The target is a DUF1905 domain-containing protein from Actinomycetota. The site addressed here spans several strands and their neighbouring loops, and the binder is an antibody Fv.

Target sequence: MWPLRARTGEGSTAVDVTGEIVHWRGPSPFHFVRLPDELAAEVAEVSRDVTYGWGMVPVDAALGATRWTTSLFPKNGGYLLPVKDVVRRTEGVDVGDVVTVSMEIRVRR

Starting design: VH: QVQLQESGPGLVKPSQTLSLTCSFSGFSLDDDGHIVGWIRQPSGKGLEWLAHIFDFGAANYNPSLKSRLTISKDTSKNQVSLKITSVTAADTAVYFCAHFNLEDPELTYWGQGTLVTVSS VL: DIQMTQSTSSLSASVGDRVTITCRASQSIYKVLNWYQQKPGKAVKLLIYYASNLKSGVPSRFSGSGSGTDYTLTISSLQQEDFATYFCQQIHSKTGTFGQGTKLEIK

Backbone model:
């Protein structure tokens, strides 16, 4: 969607990210969905124009009825989409579940 | 108004672990869309980025120092901590914590810094 | 990683002068660059974000410009309170790197 929009100059649309909720074990652990490789490559192409910094790509995200703001975190040549604890509780999803998150990249102000 | 306060030991002996804490007021670490980072400045020298931690918990480290650094947060205490292992005199500096907003870059706040001296 | 260079470490000027401080990146940073003011004993202040946007509350005599690898901070009419050290920082990459700083001193 974004590469198509970027190439054609059409209006913005949300893009679906489907994947398993995974838990990152670290000093401050969190949950995420990894972007499929093809989508991650498309995000990388536009990231220089939209990042506010640290290689992060700001997005508006939605899962079911719950919306949140976050940023795509670059990792190992791809991107992780953080899924907050409140979102997981509200939507009744957890590690191992396959979910579809709608996301829309925010442009710089 | 967001305020940050660094806390550290003042004096640390070589080979020991340096522990620093950043405490926040006017802002909660449970809030979305932020980075908390640690920066240091040796006397008469420039600023060196050490590490940062995101609201969702991922962290990045200065590659030249990453084997010695651990950044973590404690949301219940509204604090972010940095540990630096195996310190030497080269680690003597003023240490700053800083808060960066990912949605509004102009919302950037620094602490006043805390001096840490590494000496026998 | 991306190196930031402020070639002038110290600069002398008088009140009323126009001052330009430069910062060069080792590769393109797409305007993802902050300018900071540092005074002894005080918290570091953000002046300019995203290369040219003035932070709210910062006097309009401060401005930023540049693209690609070359960036400048300009003070159009220097005031007494502007004598400080100025740093650029790129945050385009995963790690933020700083320039060496430019100390602005009274002539």
């Amino acid at each position: 969607m974004w590469p198509l929009r970027a190439r054609t100059g059409e209006g913005s649309t949300a893009v679906d990210v489907t994947g398993e909720i995974v838990h990152w074990r670290g000093p401050s652990p969190f949950h995420f969905v990894r972007l499929p490789d093809e989508l991650a490559a498309e995000v990388a192409e536009v990231s220089r124009d939209v990042t506010y910094g640290w290689g992060m790509v700001p997005v508006d995200a939605a899962l079911g009825a719950t919306r949140w703001t976050t940023s795509l975190f670059p990792k190992n040549g791809g991107y992780l989409l953080p899924v907050k604890d409140v979102v997981r509780r509200t939507e009744g999803v957890d590690v191992g579940d396959v979910v579809t998150v709608s996301m829309e990249i925010r442009v710089r102000r | 108004q967001v305020q940050l306060q660094e806390s550290g030991p003042g004096l640390v002996k070589p080979s020991q672990t340096l522990s620093l804490t950043c405490s926040f007021s006017g802002f909660s670490l449970d809030d979305d869309g932020h980075i908390v980072g640690w920066i240091r400045q040796p006397s008469g020298k420039g600023l060196e980025w050490l590490a940062h931690i995101f609201d969702f918990g991922a962290a990045n480290y200065n590659p030249s120092l990453k084997s010695r650094l651990t950044i973590s947060k404690d949301t219940s205490k509204n604090q972010v901590s940095l540990k630096i292992t195996s310190v030497t005199a080269a680690d003597t500096a003023v240490y700053f914590c800083a808060h960066f907003n990912l949605e509004d870059p102009e919302l950037t706040y620094w602490g006043q810094g805390t001096l840490v001296t590494v000496s026998s | 990683d991306i190196q930031m260079t402020q070639s002038t470490s110290s600069l002398s000027a008088s009140v009323g002068d126009r001052v330009t401080i430069t910062c060069r990146a080792s590769q393109s940073i797409y305007k993802v660059l902050n300018w900071y003011q540092q005074k002894p004993g005080k918290a570091v202040k953000l002046l300019i974000y995203y290369a040219s946007n003035l932070k709210s509350g910062v006097p309009s005599r401060f401005s930023g410009s540049g693209s690609g690898t070359d960036y400048t901070l300009t003070i159009s009419s220097l005031q007494q309170e502007d004598f400080a050290t100025y740093f650029c920082q790129q945050i385009h990459s995963k790690t933020g790197t700083f320039g060496q700083g430019t100390k602005l001193e009274i002539k």

Binder residues are marked VH or VL and numbered sequentially along each chain; unmarked residues belong to the target. At the start, both chains surround the loop residue Trp54, while CDR-H2 lies against Phe30, Met56, Phe73 and Pro82. Each variant is built on and compared with the template, the best design so far. All structures and outcomes are computed predictions, untested by experiment.

## Variant 1

What do two smaller side chains, VH p.Phe56Val + VL p.Ile91Val, do? The predicted effect is neutral, so the template stays. In CDR-H2, VH Val56 keeps Phe30 and Pro82 but loses Met56 and Phe73. In CDR-L3, VL Val91 retains its backbone hydrogen bond with Trp54 and adds packing against Gly53, which may compensate.

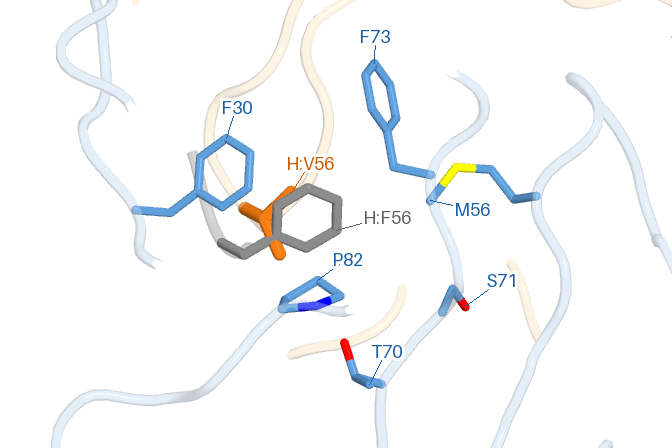
VH p.Phe56Val near Phe30, Met56, Phe73 and Pro82, with the old side chain gray, the new one orange and target residues blue. These views use one predicted model apiece and draw its polar contacts as dashes; a bond that most other predictions lack is treated as absent in the text.

## Variant 2

How does CDR-H2 respond to VH p.Asp55Trp + VH p.Ala58Met? This variant outperforms in silico and becomes the template. The aspartate has no stable partner, whereas VH Trp55 reaches Met56, Thr70 and Ser71. VH Met58 keeps Phe73 and exchanges Phe30 for Trp24 and Phe32. Together, the larger side chains probably bury more nonpolar surface.

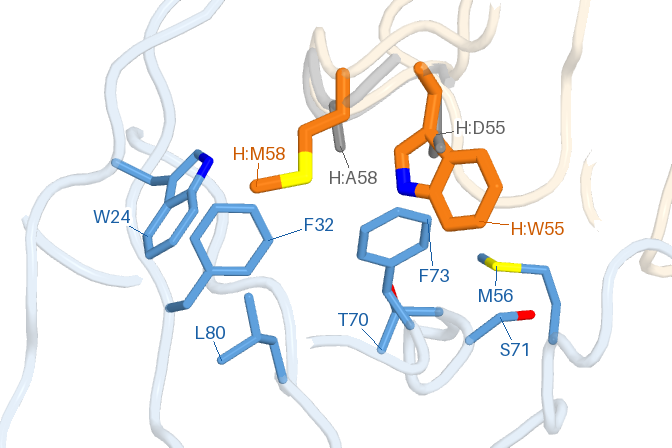
VH p.Asp55Trp + VH p.Ala58Met with Trp24, Phe32, Met56, Thr70, Ser71 and Phe73.

## Variant 3

What about VH p.His52Arg + VH p.Phe56Trp in the same loop? The pair is predicted to impair binding and is dropped. In the template, VH His52 touches Trp54 and VH Phe56 sits in the hydrophobic patch around Phe73. The variant cannot be placed reliably on the target, so there are no new contacts to explain the result.

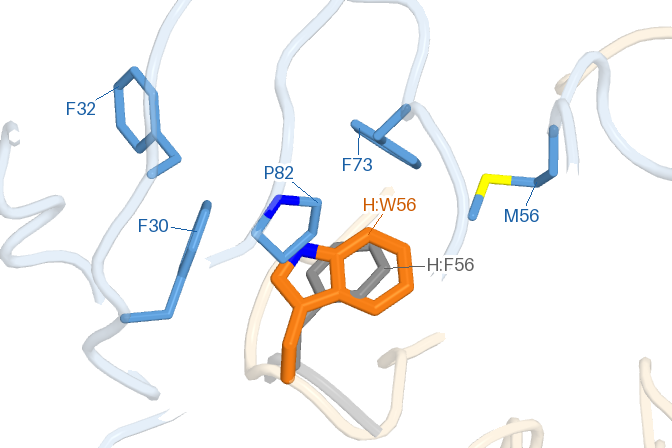
VH p.Phe56Trp with Phe30, Phe32, Met56, Phe73 and Pro82.

## Variant 4

How do two arginines, VH p.Gly57Arg + VL p.Lys94Arg, fare? Their predicted effect is negative, and neither is kept. VH Arg57 rests against Ser28, which the glycine only grazes. VL Arg94 contacts Pro74 and hydrogen-bonds to its backbone, where the lysine merely brushes Trp54. These added contacts do not explain the decline.

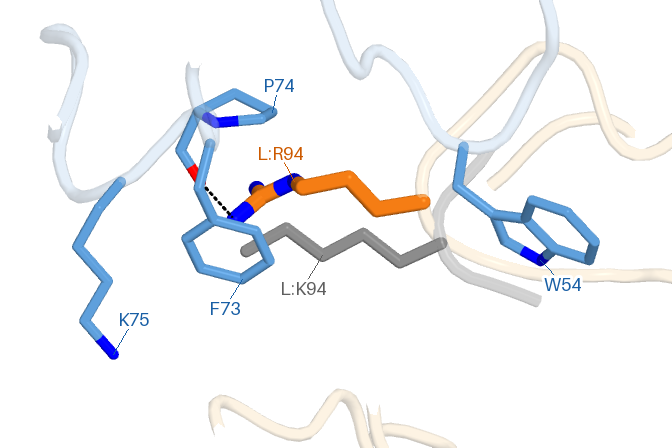
VL p.Lys94Arg beside Trp54, Phe73, Pro74 and Lys75.

## Variant 5

What follows from VH p.Asn60Leu + VH p.Glu103Tyr? They are predicted to improve binding greatly, and both enter the template. VH Leu60 meets Phe73, where the asparagine has no lasting contact. In CDR-H3, the glutamate's salt bridge with Arg106 gives way to a tyrosine that lies against Tyr52, Pro58 and Arg106 and hydrogen-bonds to Ser71 and Arg106. A ring bearing a hydroxyl plausibly suits this partly polar surface, though the credit cannot be divided between the replacements.

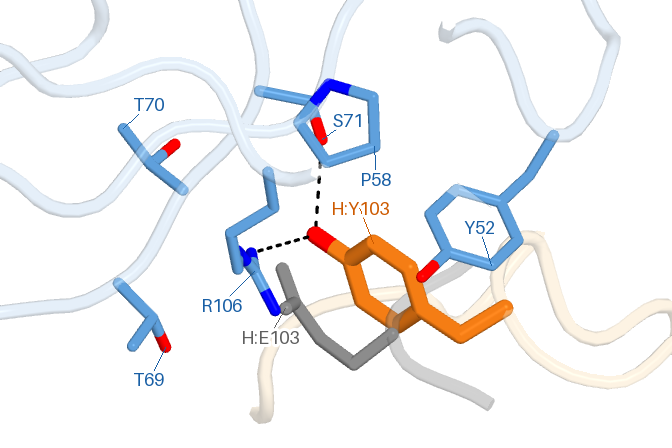
VH p.Glu103Tyr among Tyr52, Pro58, Ser71 and Arg106.

## Variant 6

Does VH p.Asp32Ser + VL p.Tyr50Leu shift the balance? It performs about equally in silico, leaving the template unchanged. In CDR-H1, VH Ser32 trades a Thr69 hydrogen bond and an Arg106 salt bridge for simple contact with Thr69. In CDR-L2, VL Leu50 loses the bond to Tyr52's backbone and most contact with Arg108. These polar links appear dispensable here.

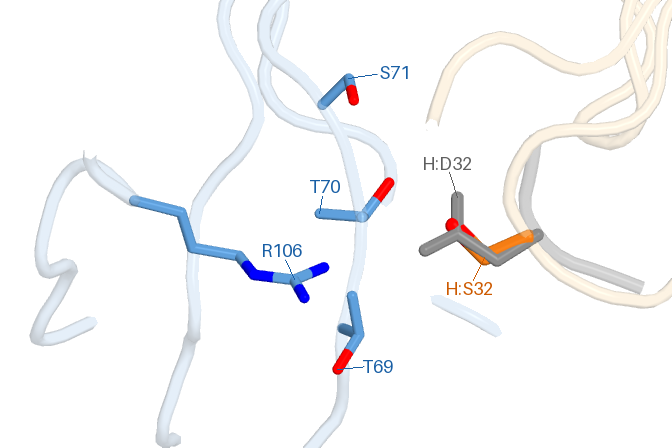
VH p.Asp32Ser near Thr69, Thr70, Ser71 and Arg106.

## Variant 7

What comes of the hydrophobic exchanges VH p.Phe56Ile + VL p.Ile91Met? The predicted effect is strongly negative, so the template stands. VL Met91 preserves the contacts with Trp54, but VH Ile56 and VH Trp55 both lose Met56, and VH Met58 loses Trp24. CDR-H2 may be seated less well. Since variant 1 tolerates valine at VH 56, losing the ring is not a sufficient explanation.

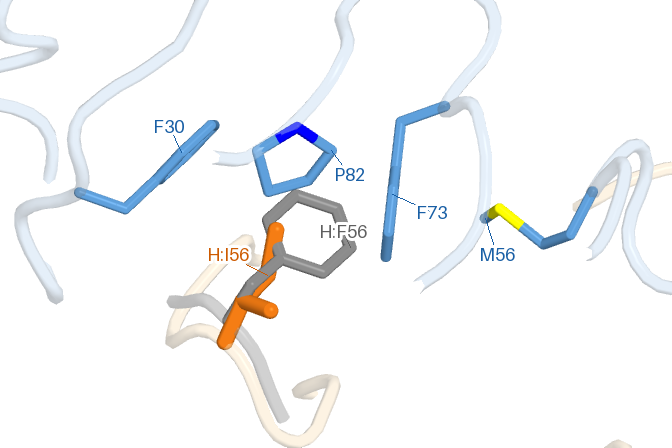
VH p.Phe56Ile with Phe30, Met56, Phe73 and Pro82.

## Variant 8

Where does VH p.Tyr103Asn + VL p.Lys94Glu lead? It underperforms in silico and is set aside. VH Asn103 still hydrogen-bonds to Arg106 but lacks the tyrosine's packing and its Ser71 bond. VL Glu94 gives up the lysine's contact with Phe73 and its bonds to the backbones of Trp54 and Pro74. Either loss could matter.

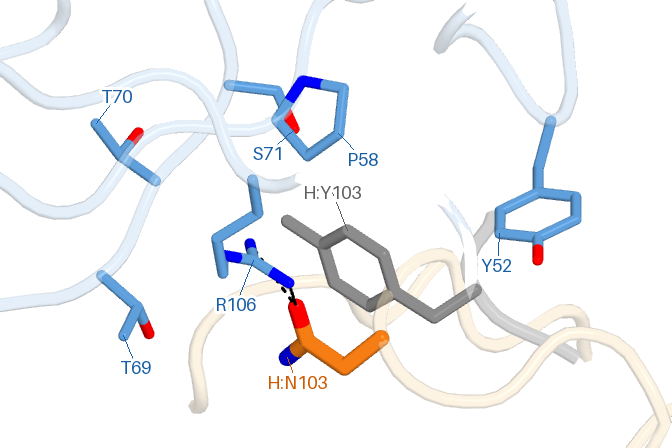
VH p.Tyr103Asn near Tyr52, Pro58, Ser71 and Arg106.

## Variant 9

How does the interface take VH p.Gly57Lys + VH p.Phe100Asn? The combination is predicted to impair binding severely and is discarded. VH Lys57 makes fuller contact with Ser28 than glycine does. VH Asn100 scarcely reaches Trp54, the phenylalanine's partner, and VH Ile35 loses that residue too. A weakened hydrophobic pocket is a plausible cause, although the lysine may contribute.

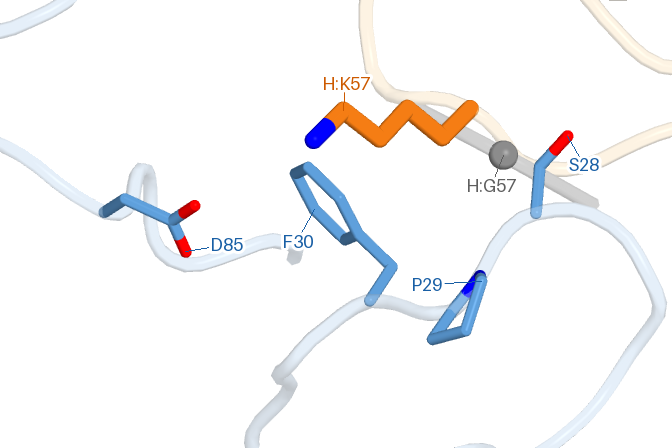
VH p.Gly57Lys beside Ser28, Pro29, Phe30 and Asp85.

## Variant 10

What happens with VH p.Phe56Val + VH p.Tyr103His? The variant underperforms by a wide margin in silico, and the template remains. VH Val56 loses Met56 while picking up Phe32. VH His103 touches only Thr70, abandoning the tyrosine's whole network. The valine's earlier tolerance points toward the histidine, but that comparison involves a different template and partner replacement.

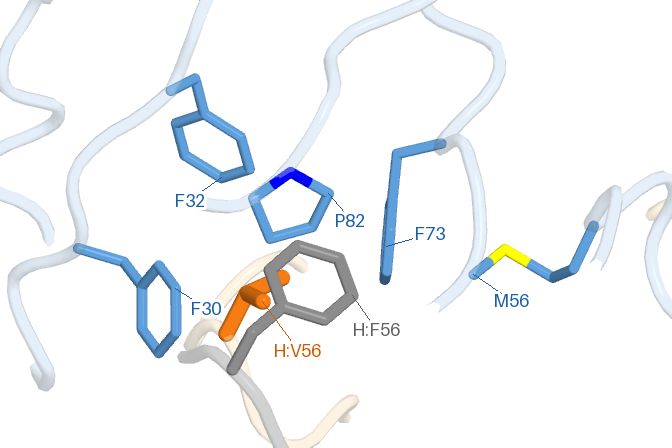
VH p.Phe56Val among Phe30, Phe32, Met56, Phe73 and Pro82.

## Variant 11

What if one side chain vanishes and another grows, in VH p.Ile35Gly + VL p.His92Tyr? The predicted effect is sharply negative, and neither goes forward. VH Gly35 has no side chain to support Trp54, and VH Leu102 also loses that contact. VL Tyr92 gains Arg48 and Thr51 and keeps its backbone bond with Gly55, but forfeits the one with Trp54. The new contacts apparently cannot offset the disturbance around this tryptophan.

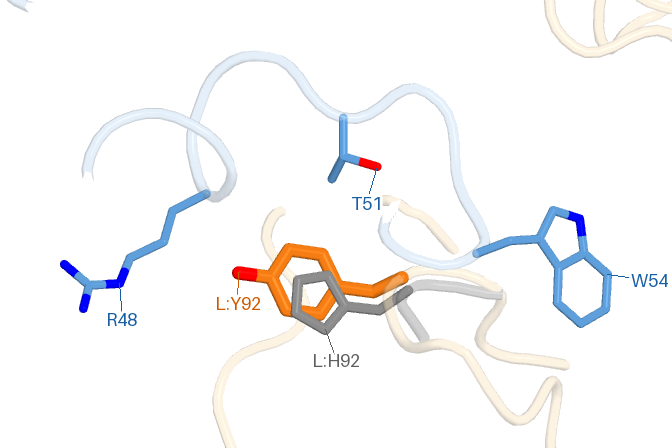
VL p.His92Tyr with Arg48, Thr51 and Trp54.

## Variant 12

How does VH p.Trp55Leu + VL p.His92Asn compare? It is predicted to impair binding substantially, so the template is retained. VH Leu55 only skims Lys84 instead of covering Met56 and Ser71, and VH Phe56 also loses Met56. VL Asn92 holds the backbone bond with Gly55 but not with Trp54. Both replacements may loosen the hold on the same target loop.

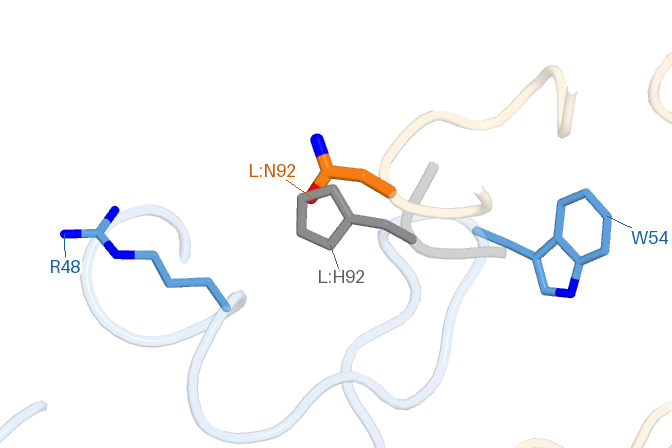
VL p.His92Asn near Arg48 and Trp54.

## Variant 13

What does the light-chain pair VL p.Val32Ile + VL p.Lys94Ser bring? The predicted effect is positive, making this the template. In CDR-L1, VL Ile32 settles against Gly53, which the shorter valine hardly reaches. VL Ser94 keeps Phe73, loses the Pro74 bond and adds a second hydrogen bond to Trp54's backbone. Together they seem to fit that loop more closely.

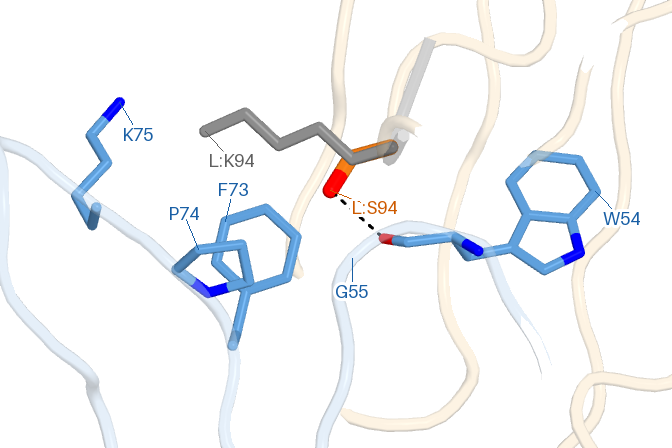
VL p.Lys94Ser beside Trp54, Gly55, Phe73 and Pro74.

## Variant 14

What is the effect of VH p.Met58Gly + VH p.Tyr103Arg? In silico, the pair underperforms heavily and is not adopted. VH Gly58 surrenders nearly all the methionine's contact with Trp24, Phe30 and Phe73. VH Arg103 replaces the tyrosine's packing and hydrogen bonds with a positive charge near Arg106, whose salt bridge with VH Asp32 disappears. Lost packing and repulsion may both contribute.

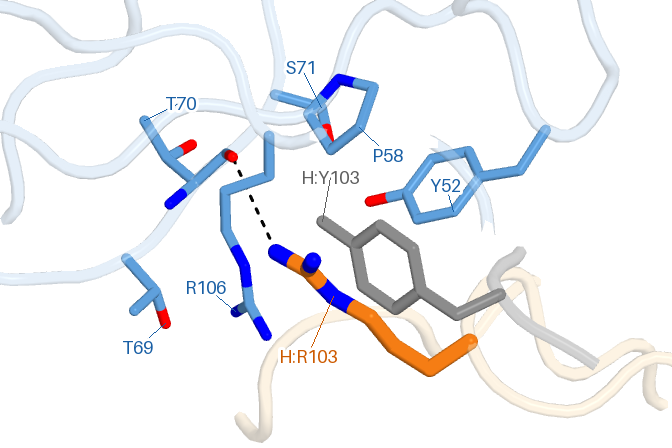
VH p.Tyr103Arg with Tyr52, Thr69, Ser71 and Arg106.

## Variant 15

How does CDR-L3 respond to VL p.Ser93Met + VL p.Ser94Trp? These replacements are predicted to impair binding, and the template holds. VL Met93, like the serine, only brushes Trp54 and Gly55. VL Trp94 keeps one hydrogen bond to Trp54 and loses Phe73, while VL Ile32 moves from Gly53 to Tyr52. The added bulk may disturb the close fit.

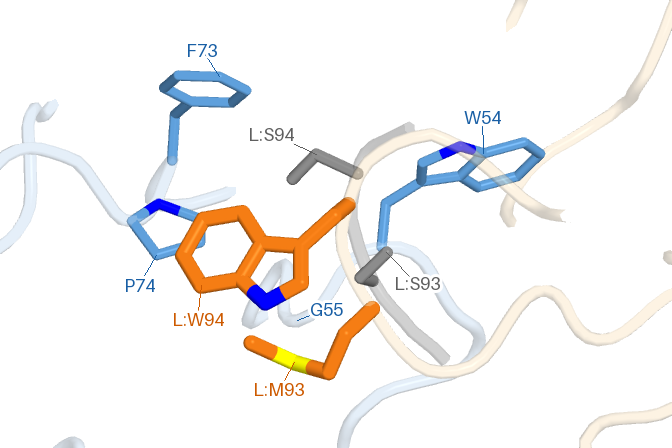
VL p.Ser93Met + VL p.Ser94Trp near Trp54, Gly55, Phe73 and Pro74.

## What the target wants

The best design is variant 13, which far outperforms the start in silico and has a confidently predicted interface. It carries VH p.Asp55Trp + VH p.Ala58Met + VH p.Asn60Leu + VH p.Glu103Tyr + VL p.Val32Ile + VL p.Lys94Ser.

Final design: VH: QVQLQESGPGLVKPSQTLSLTCSFSGFSLDDDGHIVGWIRQPSGKGLEWLAHIFWFGMALYNPSLKSRLTISKDTSKNQVSLKITSVTAADTAVYFCAHFNLYDPELTYWGQGTLVTVSS VL: DIQMTQSTSSLSASVGDRVTITCRASQSIYKILNWYQQKPGKAVKLLIYYASNLKSGVPSRFSGSGSGTDYTLTISSLQQEDFATYFCQQIHSSTGTFGQGTKLEIK

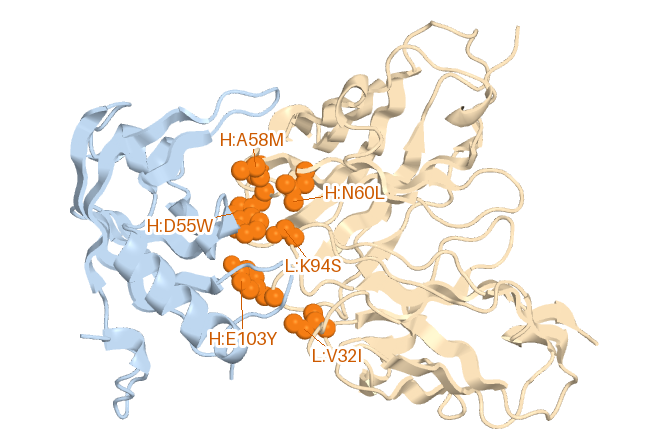
The final complex, with the target pale blue, the binder pale orange and side chains that differ from the start as orange spheres.

The predictions favor enclosing Trp54 with the aliphatic and aromatic side chains of VH Ile35, VH His52, VH Phe54, VH Phe100 and VH Leu102. Alongside, VL Ile91, VL His92 and a small, polar VL Ser94 hydrogen-bond to that loop's backbone, and VL Ile32 covers Gly53.

They also favor large hydrophobic side chains across Trp24, Phe30, Met56 and Phe73, supplied by VH Trp55, VH Phe56, VH Met58 and VH Leu60. At VH 103, the preferred tyrosine combines packing against Tyr52 with hydrogen bonds to Ser71 and Arg106.

Because the replacements come in pairs, individual contributions remain inferences. With that caution, the predictions argue against hollowing out the Trp54 pocket, shrinking VH Trp55 or VH Met58, placing positive charge beside Arg106, putting long basic side chains at VH 57, or adding bulk at VL 93 and VL 94.